The target is a quercetin dioxygenase-like cupin family protein from Pseudonocardiaceae.

Target sequence: MSELLHHPPAAGGPPPKVEILAESPGVAPVPESLVARSILVTLPPGSPGAPPHRHPGPVYAHVVKGAITFELEGAPERVIRAGEAFFEPGGDVIHYKGANHLDDEESALIATMICEPGAPALTLVGDEELAARKHLRAPR

Starting binder sequence: MTQLEILKKFYLKYIVKEKTEEKGLKLLDGYKKMYEFNQNGTDEPTEEEKEFFKDFEDEIKEWFKENR

Structure prediction before any mutation:
């Protein structure tokens, strides 16, 4: 049996800390051609954010400052704070709220969107459709 | 309704009456930039978009004159 070579440990500190912030179950098949687009969204104090909307594909978002009131169709609203993340499946699912939870401070998030090139980042949903889908929103 | 009309209705329903004119116009500028970015990541608004938002700003200023 040959003796294994001994290597001294590399100089330096501890390895980086790694944490999973968000992960989706089962990944849908990806299109032949797609882009990943990361945007910084900055919400002034008290902003209600974008109106109710849909995304053309999945969105992974990370709150980097402040706090966001988040409501996705089919789930109760919740507050996502700096250091936390959320996932939107896109497609038919409506994103009802992405408001700045704070009245006196700015909030910010990085949204990474995966979609076909040239797709708009979001499509707003009009009042008639919102009324027709009201029963799909979580109570509260 | 068009996307711009949906945005305008949202602003008028939820934002304008809760803000001073200065804060209201600043938030409107934010929604204008959101729309322009969303359209195609464009650096420049179309002439139709410029006219729509000019008319919308004038409407907001008139609203504040009537409602203090």
């Amino acid at each position: 049996m040959s003796e294994l070579l001994h290597h001294p440990p590399a100089a330096g500190g501890p390895p980086p800390k790694v944490e999973i912030l968000a992960e989706s179950p089962g990944v849908a098949p990806v299109p032949e051609s797609l882009v990943a687009r990361s945007i910084l969204v900055t919400l002034p104090p008290g902003s209600p954010g974008a109106p109710p909307h849909r995304h053309p594909g999945p969105v992974y978002a990370h709150v980097v400052k402040g706090a966001i009131t988040f409501e996705l169709e089919g789930a109760p609203e919740r507050v996502i704070r700096a250091g936390e993340a959320f996932f939107e499946p896109g497609g038919d699912v409506i994103h009802y709220k992405g408001a700045n939870h704070l009245d006196d401070e700015e909030s910010a998030l990085i949204a990474t969107m995966i979609c076909e090139p040239g797709a708009p980042a979001l499509t707003l949903v009009g009042d008639e459709e919102l009324a027709a889908r009201k029963h799909l929103r979580a109570p509260r | 309704m068009t996307q711009l009309e949906i945005l305008k209705k949202f602003y008028l329903k939820y934002i304008v009456k809760e803000k001073t004119e200065e804060k209201g116009l600043k938030l409107l500028d934010g929604y204008k930039k959101m729309y322009e970015f969303n359209q195609n990541g464009t650096d420049e608004p179309t002439e139709e978009e410029k006219e729509f938002f000019k008319d919308f700003e004038d409407e907001i200023k008139e609203w504040f004159k009537e409602n203090r």

All structures and mutation outcomes described here come from computational prediction, not from measurement.

Q: What happens when the binder has arginine in place of Phe10 and valine in place of Ile15?

A: The modelled interface deteriorates sharply, and the starting design remains the baseline. Phe10, in the binder's first helix, lay against target Pro48, Pro51 and Pro52, while Ile15 made no consistent contact. The mutant cannot be placed reliably on the target. Aromatic rings stack well on prolines, so losing this one is a plausible cause, though neither mutation is tested alone.

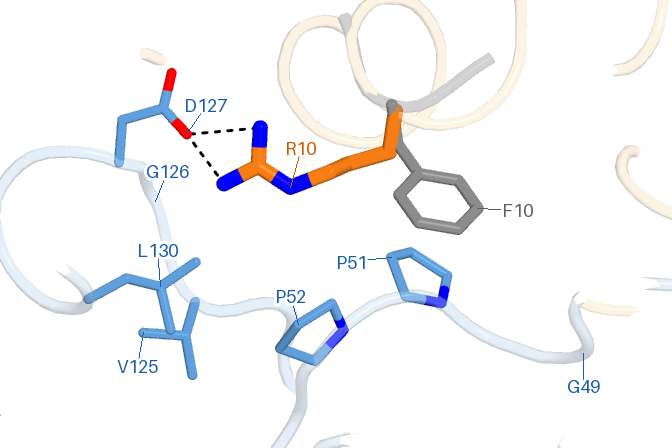
Arginine (new, orange) in place of Phe10 (old, gray), with target residues (blue) including Gly49, Pro51, Pro52 and Asp127. Throughout, dashed lines are the polar contacts of just the one model drawn; a bond that most other predictions lack is treated as absent in the text.

Q: How does aspartate in place of Phe10 fare, together with isoleucine in place of Tyr31?

A: The modelled interface deteriorates. Of the three target prolines, Asp10 reaches only Pro51. In the binder's second helix, Ile31 loses the tyrosine's packing and hydrogen bond with target Gly49. Binder Tyr11 bonds to that glycine's backbone instead, apparently without making up for the two missing rings.

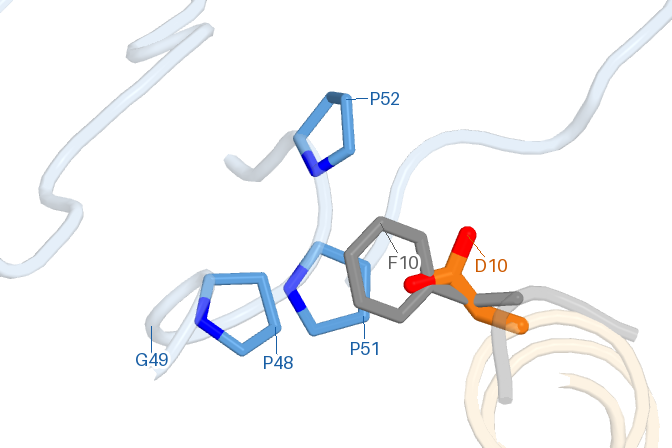
Aspartate in place of Phe10, beside target Pro48, Gly49, Pro51 and Pro52.

Q: What about valine in place of Leu7 and glutamine in place of Lys19?

A: The modelled interface is essentially unchanged, so the baseline stays. Leu7 rested on target Pro51 and Leu124, whereas the shorter valine only grazes Leu124. Gln19 gives up a faint contact with target Gly46. The lost contacts seem to matter little here.

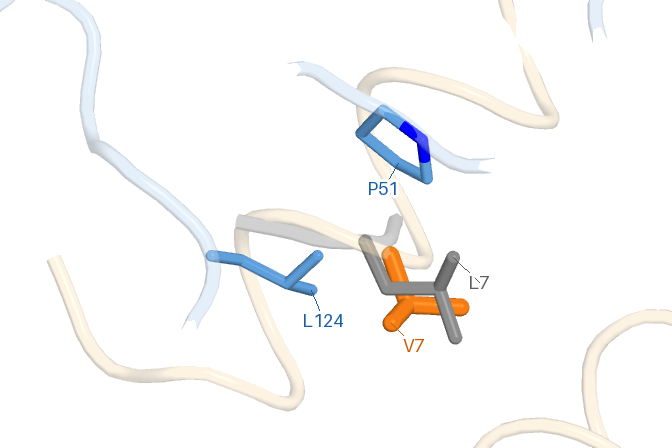
Valine in place of Leu7, near target Pro51 and Leu124.

Q: What follows from histidine in place of Gln3 and tryptophan in place of Phe10?

A: With this pair, the modelled interface deteriorates. His3 preserves the packing against target Thr123 and Leu124 and the hydrogen bond to the latter's backbone. Trp10 keeps all three prolines, adds target Ala50 and bonds to the Gly49 backbone. These contacts leave the decline unexplained.

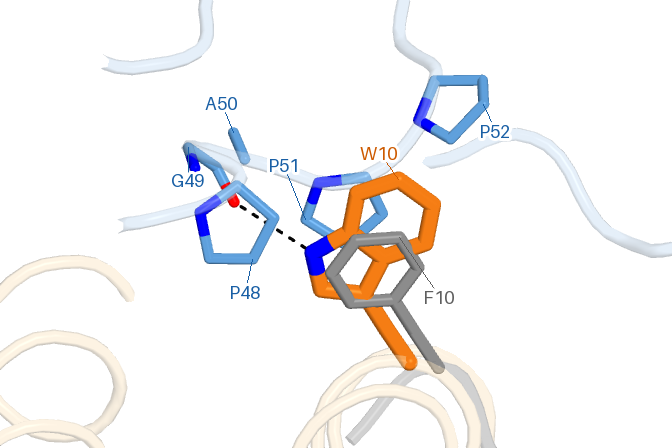
Tryptophan in place of Phe10, alongside target Pro48 through Pro52.

Q: How does the binder respond to methionine in place of Ile6 and asparagine in place of Phe10?

A: Its modelled interface deteriorates. Met6 holds target Leu124 and Gly126 but loses Val125, and the small, polar Asn10 retains only target Pro51. Reduced nonpolar packing at these positions may outweigh gains elsewhere, including a salt bridge from binder Lys13 to target Asp127.

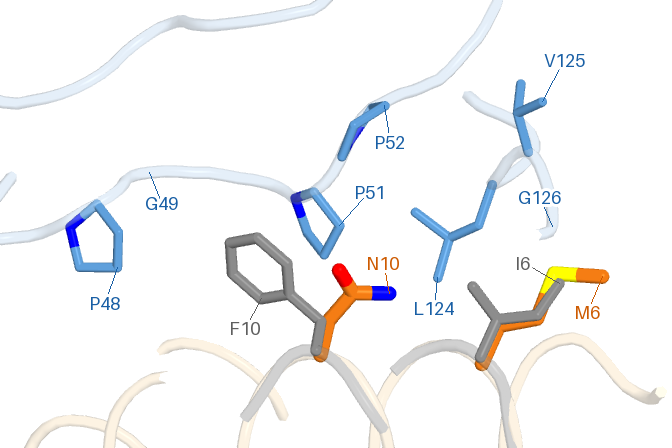
Methionine in place of Ile6 and asparagine in place of Phe10, with target Pro48, Pro51, Pro52 and Leu124 through Gly126.

Q: What do proline in place of Lys13 and histidine in place of Tyr14 bring?

A: The modelled interface improves, and both mutations enter the baseline. Neither original residue consistently touched the target, nor does Pro13, but His14 meets target Pro48. The binder shifts, bringing its Tyr11 against target Pro48 and Pro51 with a hydrogen bond to the Gly49 backbone, while binder Tyr31 and Asn38 lose earlier hydrogen bonds. Proline can bend a helix and may encourage this repositioning, but either mutation could be responsible.

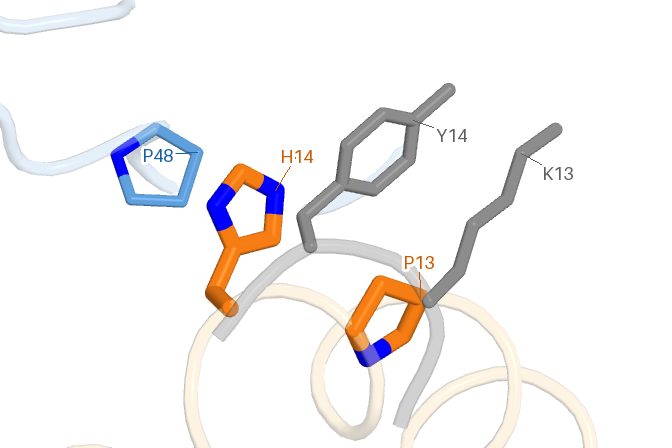
Proline in place of Lys13 and histidine in place of Tyr14 near target Pro48, with the old binder superimposed on the new pose.

Q: What is the effect of phenylalanine in place of Leu7 and alanine in place of Asn38?

A: The modelled interface improves, making this the new baseline. Phe7 only brushes target Leu124, which leucine packed against. Ala38 stops packing against target Ala121 but keeps their backbone-to-backbone hydrogen bond and its contact with target Leu122. Binder Phe37 also gains contact with target Arg37. The contacts offer no clear explanation, and the credit belongs to the pair.

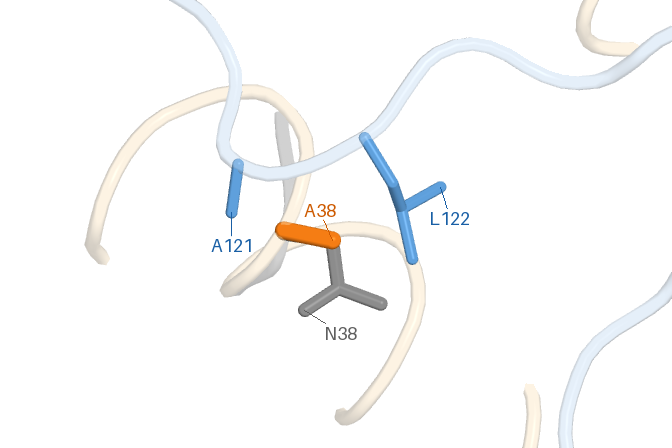
Alanine in place of Asn38, beside target Ala121 and Leu122.

Q: How does a trial with valine in place of Ile6 and methionine in place of Phe7 turn out?

A: Relative to the baseline, the modelled interface deteriorates. Met7 skims target Leu124 much as phenylalanine did. Val6, one carbon smaller than isoleucine, keeps target Leu124 and Gly126 but misses Val125, which may account for the decline.

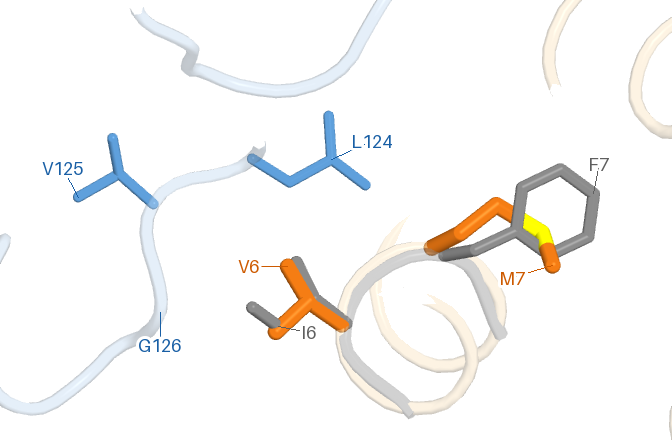
Valine in place of Ile6 and methionine in place of Phe7, with target Leu124, Val125 and Gly126.

Q: What comes of glutamate in place of Asp29 and methionine in place of Gln39?

A: The modelled interface holds steady, and neither mutation is kept. Binder position 29 has no lasting contact with either side chain. Met39 exchanges a hydrogen bond to the backbone of target Leu122 for packing against that residue, possibly an even trade.

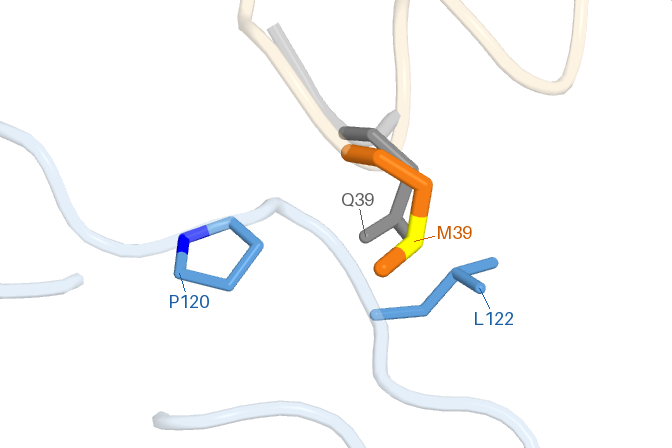
Methionine in place of Gln39, near target Pro120 and Leu122.

Q: And phenylalanine in place of both Tyr35 and Arg68?

A: There is little change in the modelled interface, so the baseline stands. Phe35 sits against target Leu124 as tyrosine did, suggesting that the hydroxyl is dispensable. Binder position 68 does not engage the target before or after. Binder Phe37 loses target Arg37 at no evident cost.

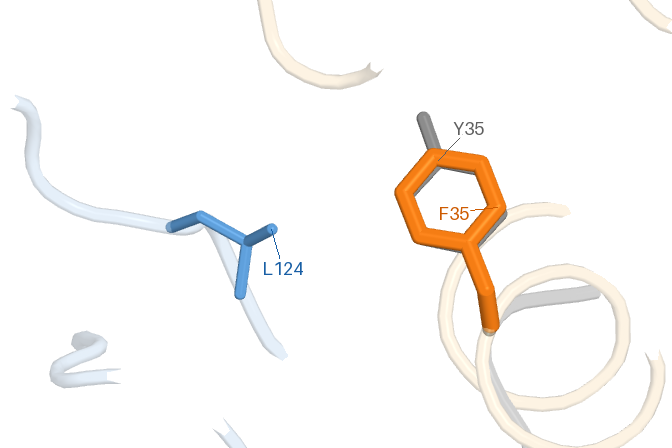
Phenylalanine in place of Tyr35, beside target Leu124.

Q: What happens with leucine in place of Ile6 and tyrosine in place of Phe7?

A: The modelled interface deteriorates greatly. Tyr7 lies more fully against target Leu124, but Leu6 loses target Val125. Binder Lys9, Phe10 and Tyr35 also lose their packing with target Asp127, Pro52 and Leu124, respectively. The altered side-chain shapes may unsettle how both binder helices sit.

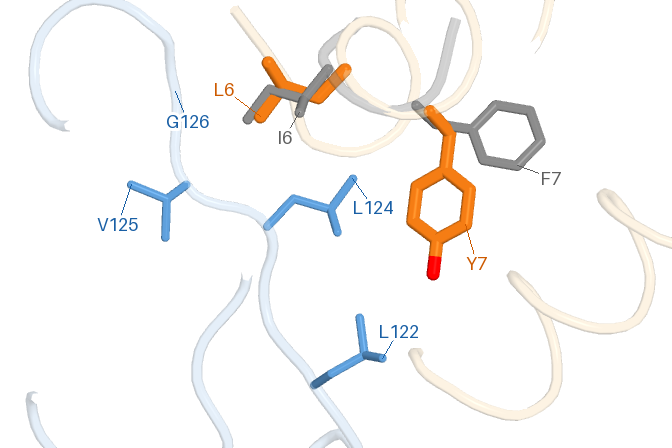
Leucine in place of Ile6 and tyrosine in place of Phe7, with target Leu122 and Leu124 through Gly126.

Q: How do tyrosine in place of Phe10 and leucine in place of Ala38 compare with the baseline?

A: Here the modelled interface deteriorates. Tyr10 retains the ring's contacts and adds a hydrogen bond to the backbone of target Pro48. Leu38 keeps alanine's contacts and adds packing with target Ala121. Binder Phe37 loses target Arg37, but that was tolerated earlier, so the cause is unclear.

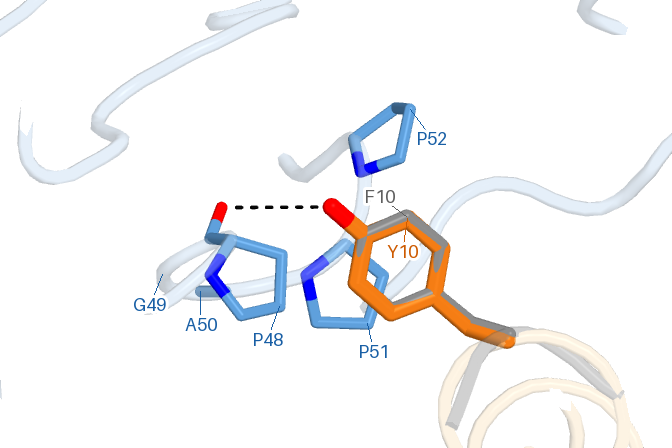
Tyrosine in place of Phe10, alongside target Pro48 through Pro52.

Q: What about alanine in place of Phe7, with tyrosine in place of His14?

A: The modelled interface deteriorates. Ala7 makes only glancing contact with target Pro51 and Leu124, while Tyr14 meets target Pro48 as histidine did. With contacts so similar, neither the reason nor the responsible mutation is apparent.

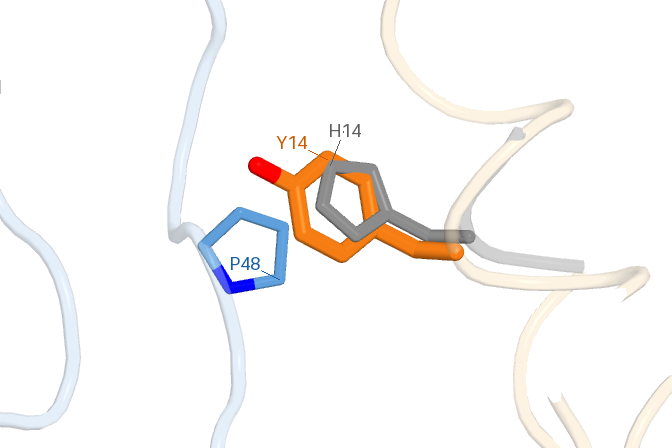
Tyrosine in place of His14, beside target Pro48.

Q: What results from threonine in place of Ile6 and tryptophan in place of Phe7?

A: A large deterioration of the modelled interface follows. The smaller, more polar Thr6 keeps target Leu124 but loses Val125 and Gly126, while Trp7 presses against target Pro51 and Leu124. Binder Lys9, Phe10 and Tyr35 lose the same contacts as in the Leu6 and Tyr7 trial. A bigger ring beside a poorer fit at position 6 may disturb the surrounding packing.

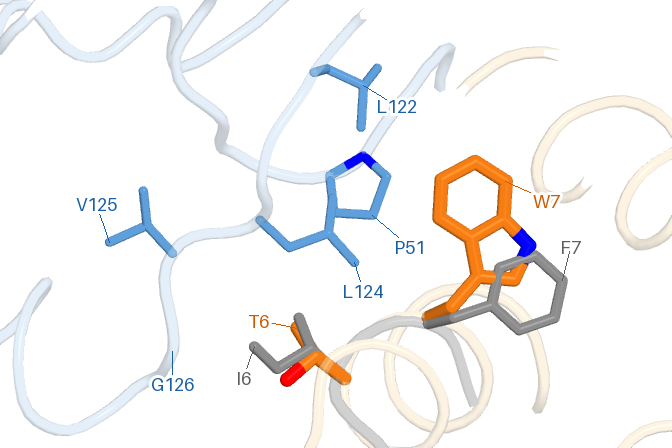
Threonine in place of Ile6 and tryptophan in place of Phe7, with target Pro51, Leu122 and Leu124 through Gly126.

Q: How does isoleucine in place of Glu36 fare, together with methionine in place of Gln39?

A: The modelled interface improves, and both mutations are carried forward. Met39 again replaces a hydrogen bond to target Leu122 with nonpolar packing, which suits a leucine. Binder position 36 has no consistent contact before or after. Since Met39 brought no gain alongside Glu29, Ile36 or the combination probably matters, although the contacts do not show how.

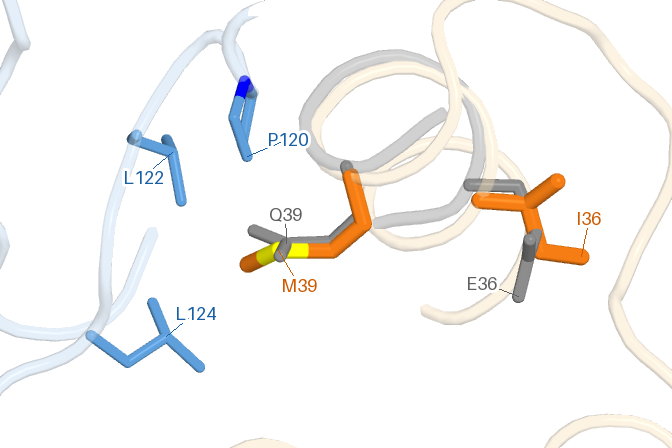
Isoleucine in place of Glu36 and methionine in place of Gln39, with target Pro120, Leu122 and Leu124.

Q: What do lysine in place of Phe7 and asparagine in place of Tyr35 do?

A: The modelled interface deteriorates steeply. Lys7 settles against target Leu124, but Asn35 no longer reaches it, and binder Ile6 loses target Val125. Removing two rings and bringing a charge near this nonpolar leucine is a plausible cause.

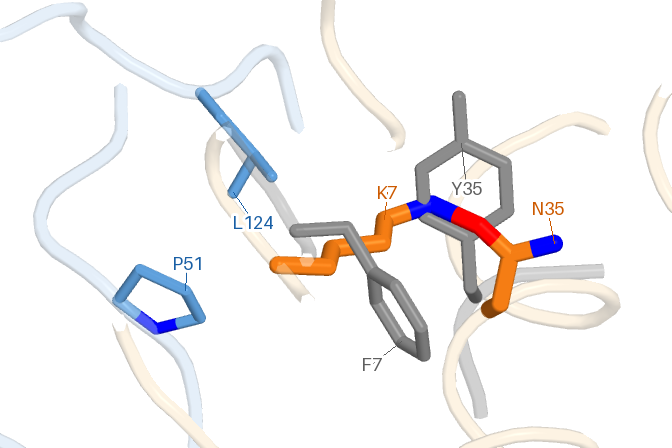
Lysine in place of Phe7 and asparagine in place of Tyr35, near target Pro51 and Leu124.

The best design overall carries Phe7, Pro13, His14, Ile36, Ala38 and Met39. Its modelled interface is greatly improved over the start and is predicted with confidence.

Final binder sequence: MTQLEIFKKFYLPHIVKEKTEEKGLKLLDGYKKMYIFAMNGTDEPTEEEKEFFKDFEDEIKEWFKENR

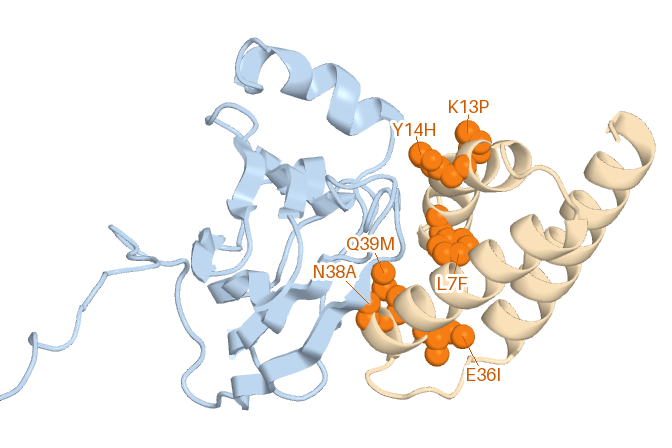
The final complex, with the target pale blue, the binder pale orange and side chains that differ from the start as orange spheres.

The predictions favor a binder that covers two largely nonpolar target loops. On the proline-rich loop from Pro48 to Pro52, they favor rings: binder Phe10, Tyr11, His14 and Tyr31, supported by Met34, with Tyr11 bonding to the backbone of target Gly49.

Along the target loop from Ala121 to Asp127, binder Ile6 spans Leu124 to Gly126, Met39 covers Leu122, and either tyrosine or phenylalanine at binder position 35 meets Leu124. Binder Phe37 adds packing against target Ile39 in a nearby strand. Polar links complete the fit: binder Gln3 and the small Ala38 hydrogen-bond to the target backbone, and binder Lys9 pairs with target Asp127.

The predictions argue against replacing binder Phe10 or Ile6, even with close relatives, and against tyrosine, tryptophan or lysine at position 7 or a small polar residue at position 35. Each of these warnings rests on paired mutations. Extra contacts alone do not ensure stronger predicted binding.